This site posed a problem of mixed chemistry: a binder had to cover greasy side chains on a helix and a neighbouring strand, satisfy that strand's backbone, and accommodate charges nearby. The target was a Holliday junction resolvase from Planctomycetes bacterium GWF2_42_9, and the binder was a nanobody, numbered sequentially along its chain. All structures and binding outcomes came from computation, and none was measured.

Target: MAAKISPMMGMLAMKVRAYPPDRRKRDIDNIQKPLLDALEKGRAFYNDCQIKHLTTVMKEPVKYGKTIVTIRAMGSK

Starting nanobody: QVQLQESGGGLVQPGGSLRLSCAASGDISRFNMSGWYRQSPGKQRELVATILKSGVTIHVYSVKGRFTISRENAKNAWYLQMNSLKPEDTGVYYCHALSRSFRNSWGQGTQVTVSS

The predicted pose of the binder on its target:
């Protein structure tokens, strides 16, 4: 039985905090594209054009690396 | 199609904590998303938090710093630790998966009620 899904509506802001596993250079696009594709297909939002503000910050390296993302509705507050 | 079952919901006072668990019927190591959506009264189902195959964690801003998502591939399970709960966190929490082939799967939901 399919559940009703309602992706986030309207304009969204997204912040990506990336902690790489080492000091090697990395392409920010390699972080953003897979992230946006998964979220859209997983119904977090309707379309990536809803992302009106996207900030990506490369932080200091940590063992094994990690990436933390937050999403906020811009017009609903 | 993978089957998902939530547990850990309940009634809690503001400021309290709950831990939700999602058990999956199959191997989760290749899922593109493993996470949680919630549906508040009178509202539509919305993302709360999810973890990608790569380990990237995503949270909506309203739960940042209060909720922590984690995944145990060996147990085919993922979890939502909910701290500092507020009345606005009240709703039905659904575990959610996006398979390797981009198919969406949903649990049946578990009620979380935050009330004085």
């Amino acid at each position: 039985m399919a559940a009703k899904i309602s992706p986030m509506m309207g304009m969204l802001a997204m912040k990506v905090r990336a902690y790489p596993p080492d000091r090697r250079k990395r392409d920010i696009d390699n972080i953003q594209k897979p992230l946006l594709d998964a979220l859209e297909k997983g119904r977090a939002f309707y379309n990536d054009c809803q992302i009106k503000h996207l900030t990506t910050v490369m932080k200091e390296p940590v063992k094994y690396g990690k990436t933390i993302v937050t999403i906020r509705a811009m017009g609903s507050k | 199609q993978v089957q998902l079952q939530e547990s850990g919901g309940g009634l809690v006072q503001p400021g309290g904590s709950l831990r939700l668990s999602c058990a999956a019927s199959g191997d989760i190591s290749r899922f593109n998303m493993s996470g949680w959506y919630r549906q508040s009264p009178g509202k539509q189902r919305e993302l709360v938090a999810t973890i990608l195959k790569s380990g990237v964690t995503i949270h909506v801003y309203s739960v940042k710093g209060r909720f922590t998502i984690s995944r145990e591939n060996a147990k085919n399970a993922w979890y939502l630790q909910m701290n500092s709960l507020k009345p606005e966190d009240t709703g039905v929490y659904y575990c959610h998966a996006l398979s390797r082939s981009f198919r969406n799967s949903w649990g049946q939901g578990t009620q979380v009620t935050v009330s004085s």

Initially, the binder's CDR2 paired with the target strand at T67, V69 and I71, while its CDR1, CDR3 and framework met the target around A38 to A44. Each mutant was built on the incumbent, the best design so far.

## Mutant 1

Relative to the incumbent, H to T at position 96 with L to W at 98 made a poorer predicted binder. In CDR3, T96 lost histidine's contact with target G42, and W98 kept K41 but gave up A38 and G42. Both apparently fitted the helix end less closely.

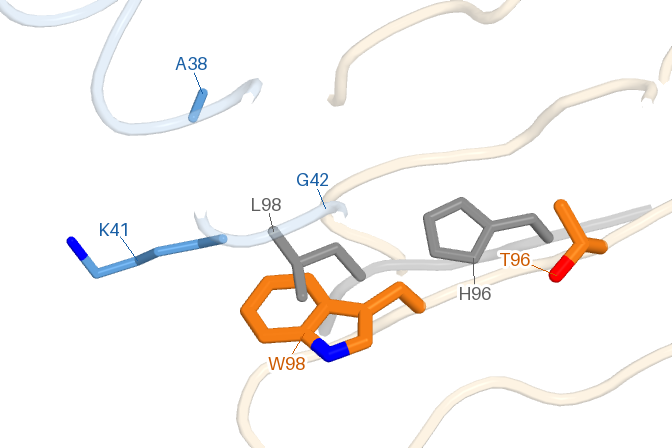
H96T and L98W near target A38, K41 and G42, with old side chains gray, new ones orange and target residues blue. These views use one predicted model apiece and draw its polar contacts as dashes; some don't hold up in repeat predictions, and the text doesn't count them.

## Mutant 2

The mutant with T to Y at position 50 and G to S at 55 looked like a large step backward in predicted binding. These CDR2 residues had made little contact, T50 just grazing target L39. No reliable complex emerged, so crowding by tyrosine remained a guess.

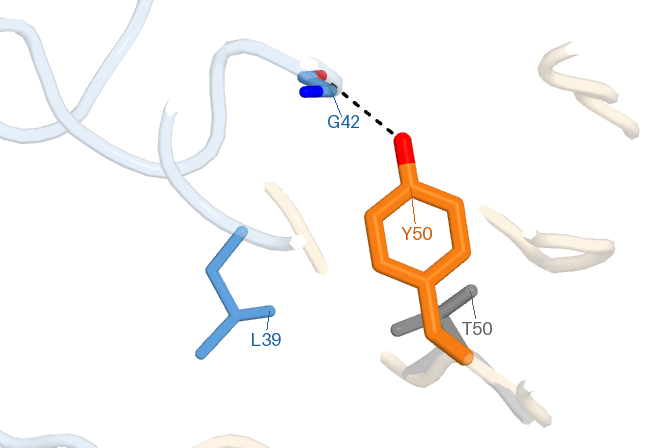
T50Y near target L39 and G42.

## Mutant 3

Introducing L to K at position 52 and I to Y at 58 brought a steep decline in predicted binding. L52 had touched target L35, and I58 had nestled among L35, L39, V69 and I71. The mutant's placement was uncertain, but charge and a bulky ring plausibly suited this greasy patch poorly.

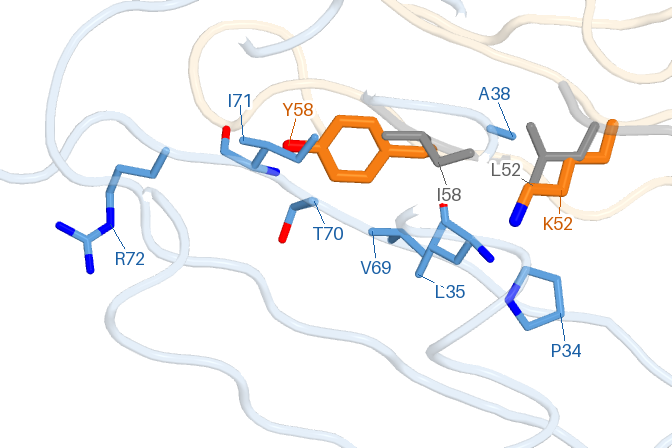
L52K and I58Y overlaid on the earlier pose, near target L35, A38, V69 and I71.

## Mutant 4

V to H at position 56 with I to Y at 58 made a much poorer predicted binder. V56 had rested against target T67. Again no dependable arrangement was found, and the recurring tyrosine became a suspect.

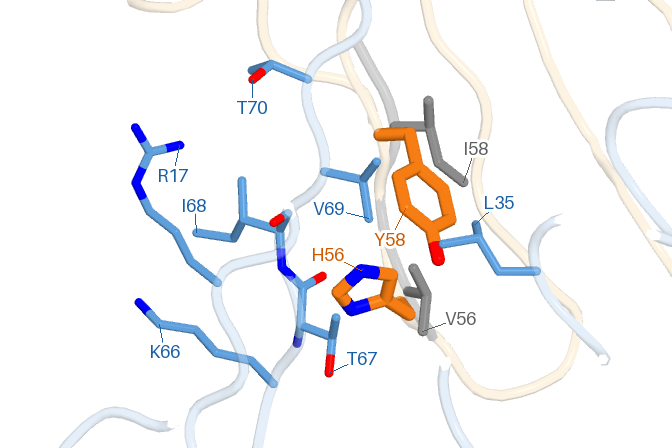
V56H and I58Y overlaid on the earlier pose, near target L35, T67 and V69.

## Mutant 5

Combining I to N at position 58 with F to Y at 102 looked like a major computed setback. CDR3's F102 had lain against target K41. The mutant had no convincing placement, perhaps because asparagine's amide needs partners that hydrocarbon cannot supply.

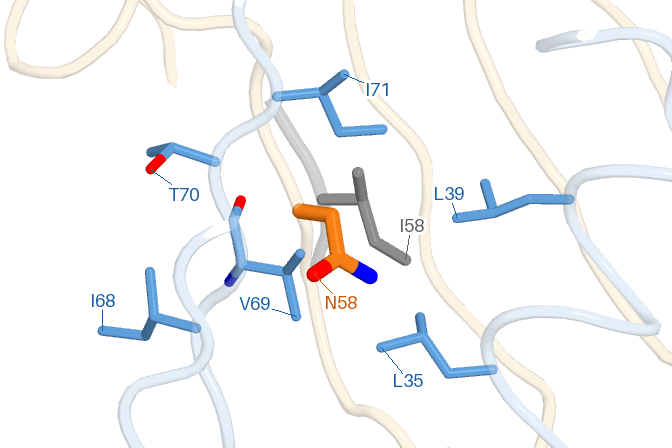
I58N overlaid on the earlier pose, near target L35, L39, V69 and I71.

## Mutant 6

With V to Q at position 56 and T to V at 57, predicted binding declined. Q56 gained a hydrogen bond to target T67, but position 57 lost its backbone bond to V69, and binder I58 left target I71. The new bond apparently could not offset looser strand pairing.

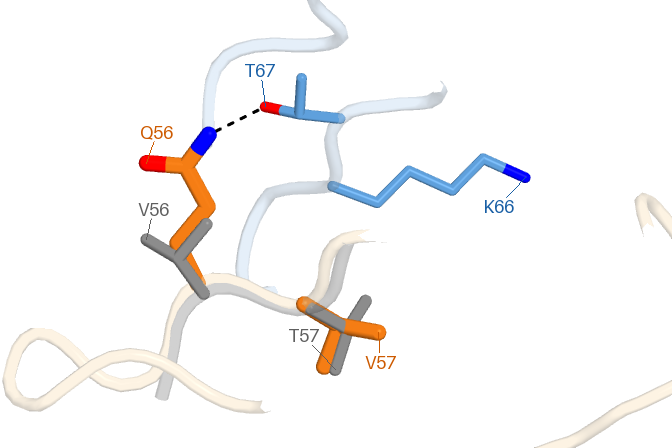
V56Q and T57V near target K66 and T67, with the old binder overlaid on the new pose.

## Mutant 7

I to N at position 58 with F to G at 102 made a far weaker predicted binder. Glycine removed the ring that had met target K41, and the complex was unresolved. Asparagine had now fared badly beside two very different residues at 102, suggesting that it was the liability.

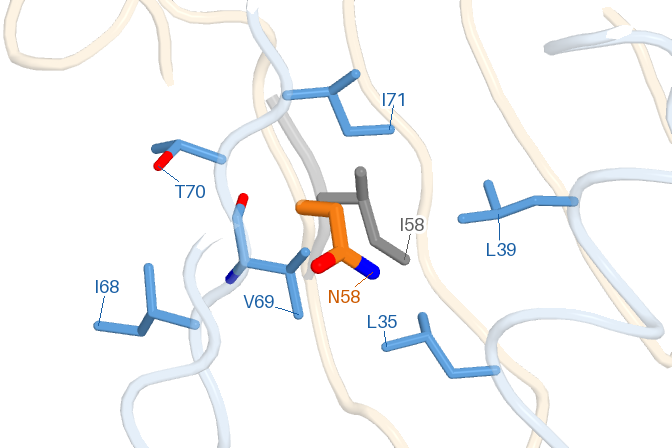
I58N overlaid on the earlier pose, beside target L35, L39, V69 and I71.

## Mutant 8

The pairing of G to S at position 55 and I to Y at 58 looked far worse in the prediction. No trustworthy complex formed. G55 had lacked steady contacts, so the simpler inference was that tyrosine overfilled the space by target L39 and V69.

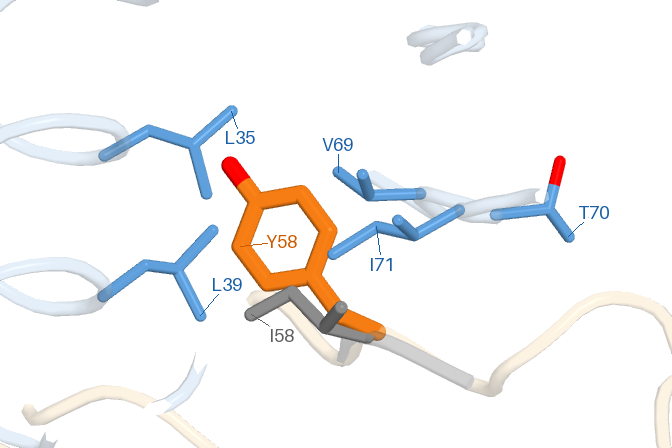
I58Y overlaid on the earlier pose, near target L35, L39, V69 and I71.

## Mutant 9

Introducing T to L at position 57 and F to E at 102 improved predicted binding. L57 preserved the backbone bonds to target T67 and V69. E102 still lay against target K41 and added a salt bridge, plausibly outweighing repulsion from target D37, although neither substitution was tested alone. Both entered the new incumbent.

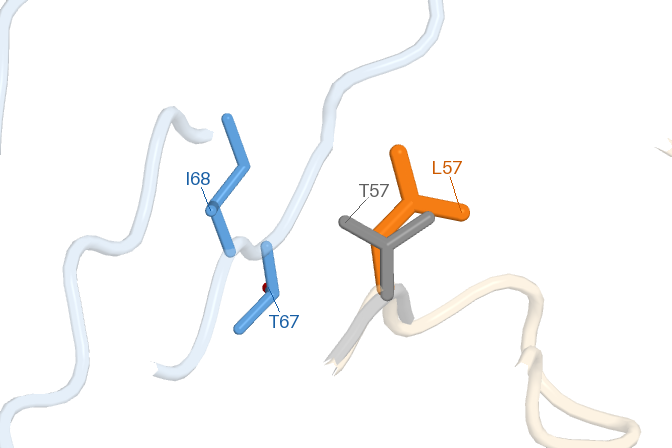
T57L near target T67 and I68.

## Mutant 10

L to W at position 52 with L to Q at 98 made a much poorer predicted binder. W52 reached target L39 but left L35, while Q98 only brushed K41 and G42, where leucine had packed. Binder Y37 also lost its bond to target A44, suggesting a disturbance beyond the substituted sites.

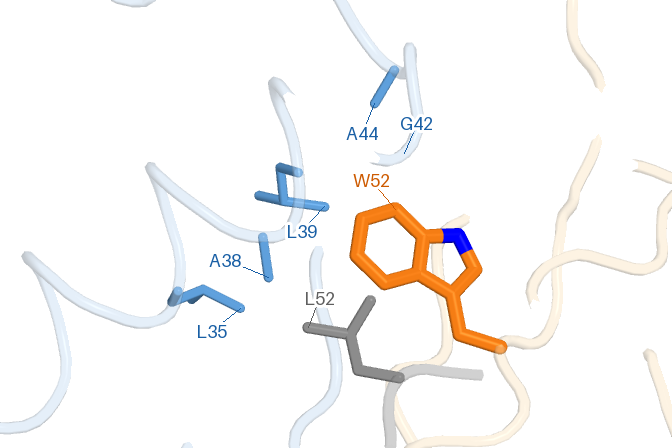
L52W near target L35, A38 and L39.

## Mutant 11

The mutant with E to T at position 102 and N to T at 104 looked like a step backward in predicted binding. The salt bridge to target K41 vanished, as did N104's hydrogen bond to that residue's backbone. Neither threonine made steady contact, probably for lack of reach.

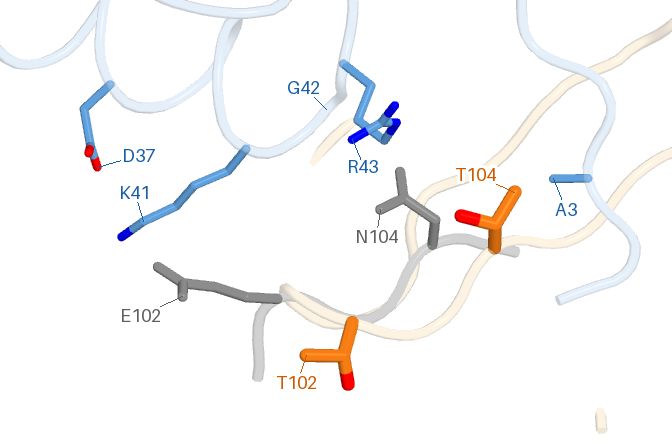
E102T and N104T near target D37, K41 and G42.

## Mutant 12

With L to F at position 52 and N to T at 104, predicted binding fell sharply. F52 added target L39 to leucine's contacts, but T104 lost the K41 bond, and framework Y37 and L47 lost contacts with target A44. Extra packing in one place did not ensure a better overall fit.

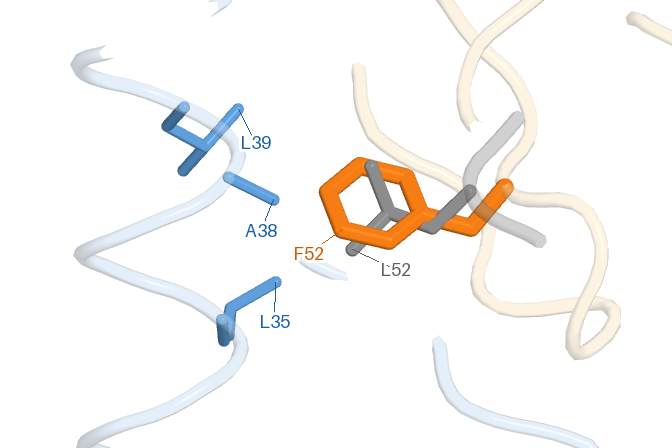
L52F near target L35, A38 and L39.

## Mutant 13

G to T at position 55 with I to K at 58 made a far poorer predicted binder. The nanobody shifted: T55 grazed target Y64 instead of T67, and K58 kept none of isoleucine's packing. The cost of burying a charge offered a likely explanation.

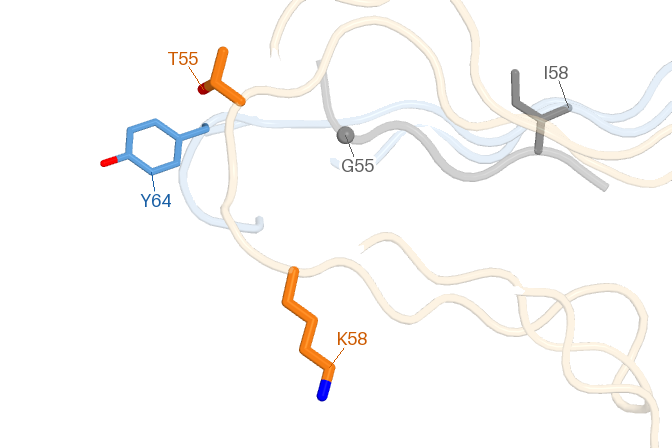
G55T and I58K with target Y64, the old binder overlaid on the new pose.

## Mutant 14

The mutant with V to I at position 56 and I to V at 58 looked like an improvement in predicted binding. I56 stayed on target T67, and V58 released L35 but held L39, V69 and I71. Binder L98 regained target A38, lost in mutant 9. Redistributing nonpolar bulk may have improved the seating, and both substitutions joined the incumbent.

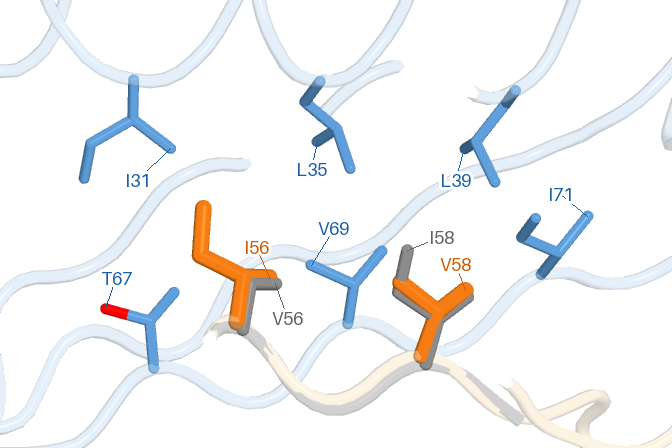
V56I and I58V near target L35, L39, T67, V69 and I71.

## Mutant 15

Introducing L to T at position 57 and N to Q at 104 lowered predicted binding. T57 kept both backbone bonds, whereas Q104 lost the bond to target K41 and merely skimmed the surface. Asparagine's exact length may have mattered, though the reversion at 57 could also have contributed.

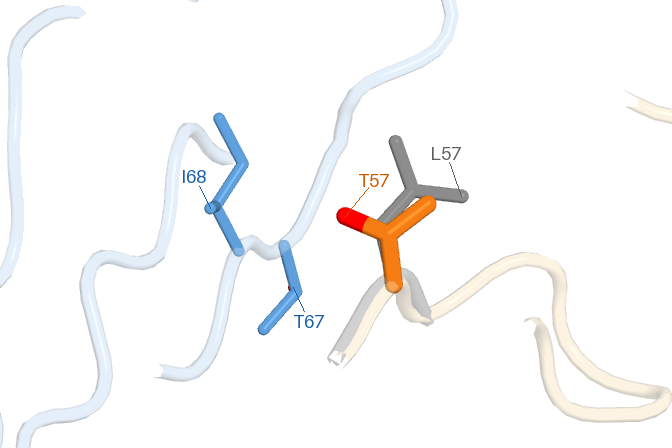
L57T near target T67 and I68.

## Mutant 16

L to P at position 57 with H to Y at 96 made a much weaker predicted binder. Y96 gained a hydrogen bond to target G42, but position 57 lost its bond to V69 and the nanobody shifted. Proline has no backbone NH and probably disrupted the strand pairing.

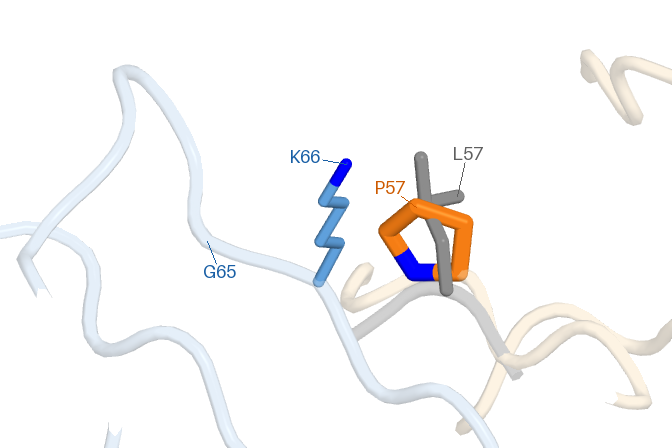
L57P near target G65 and K66, with the old binder overlaid on the new pose.

## Mutant 17

T to D at position 50 with L to W at 98 looked like a large predicted loss. D50 no longer grazed target L39. W98 bonded to the backbone of target K41 but abandoned A38, as in mutant 1. An acid near hydrocarbon and an oversized ring were both plausible costs.

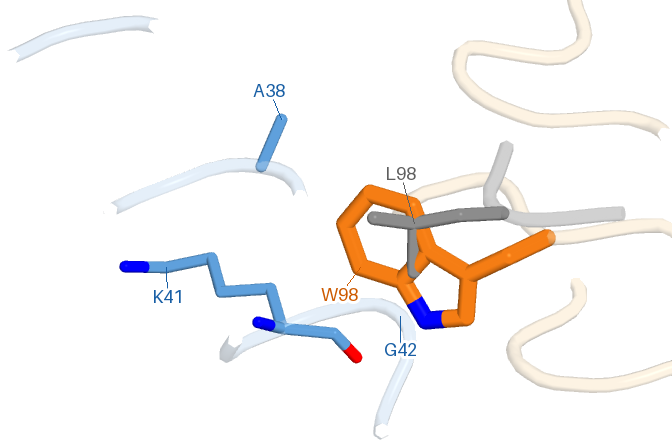
L98W near target A38, K41 and G42.

## Mutant 18

With I to L at position 56 and H to S at 96, predicted binding dropped steeply. L56 kept target T67 and added I31, but S96 lost G42, and binder Y37 lost its bond to target A44. Like threonine earlier, serine seemed too small to replace histidine.

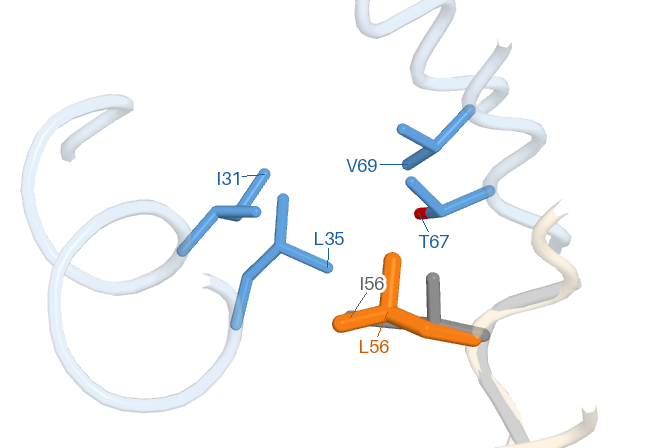
I56L near target I31, L35, T67 and V69.

## Mutant 19

T to V at position 50 with V to F at 58 made a far poorer predicted binder. No credible complex emerged. Valine matched threonine's size, so suspicion fell on phenylalanine crowding target L39, V69 and I71.

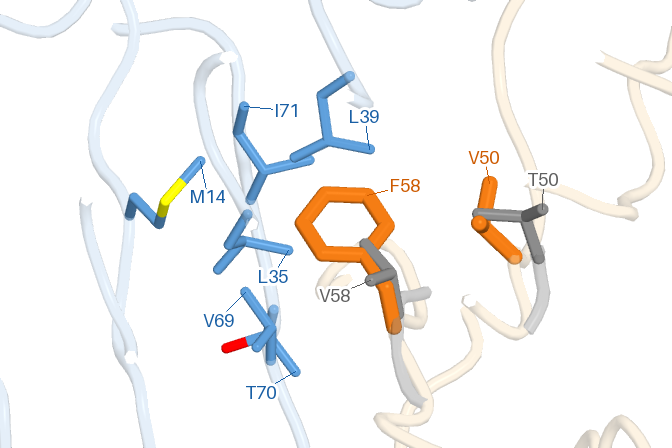
T50V and V58F overlaid on the earlier pose, near target L39, V69 and I71.

## What the target wanted

The best design was mutant 14, carrying I56, L57, V58 and E102. Its interface was confidently modelled, and its predicted binding was far better than the start's.

Final nanobody: QVQLQESGGGLVQPGGSLRLSCAASGDISRFNMSGWYRQSPGKQRELVATILKSGILVHVYSVKGRFTISRENAKNAWYLQMNSLKPEDTGVYYCHALSRSERNSWGQGTQVTVSS

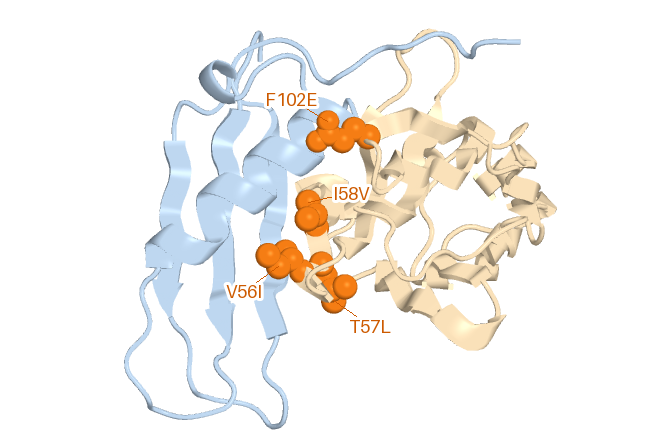
The final complex, with target pale blue, binder pale orange and substituted side chains as orange spheres.

The predictions favored backbone pairing from binder L57, H59 and Y61 to target T67, V69 and I71. Position 58 suited a compact, branched hydrocarbon, and every mutant with an aromatic, amide or charge there fared far worse. Isoleucine at 56 and leucine at 52 supplied the flanking packing.

Around the target's helix end, the predictions favored binder M33, H96 and L98 for packing, Y37 and N104 for hydrogen bonds to target backbone, and E102 opposite target K41. They argued against proline at 57, large rings at 52 or 98, and replacing T50, G55, H96 or N104. Because substitutions always came in pairs, these preferences for individual positions remained inferences.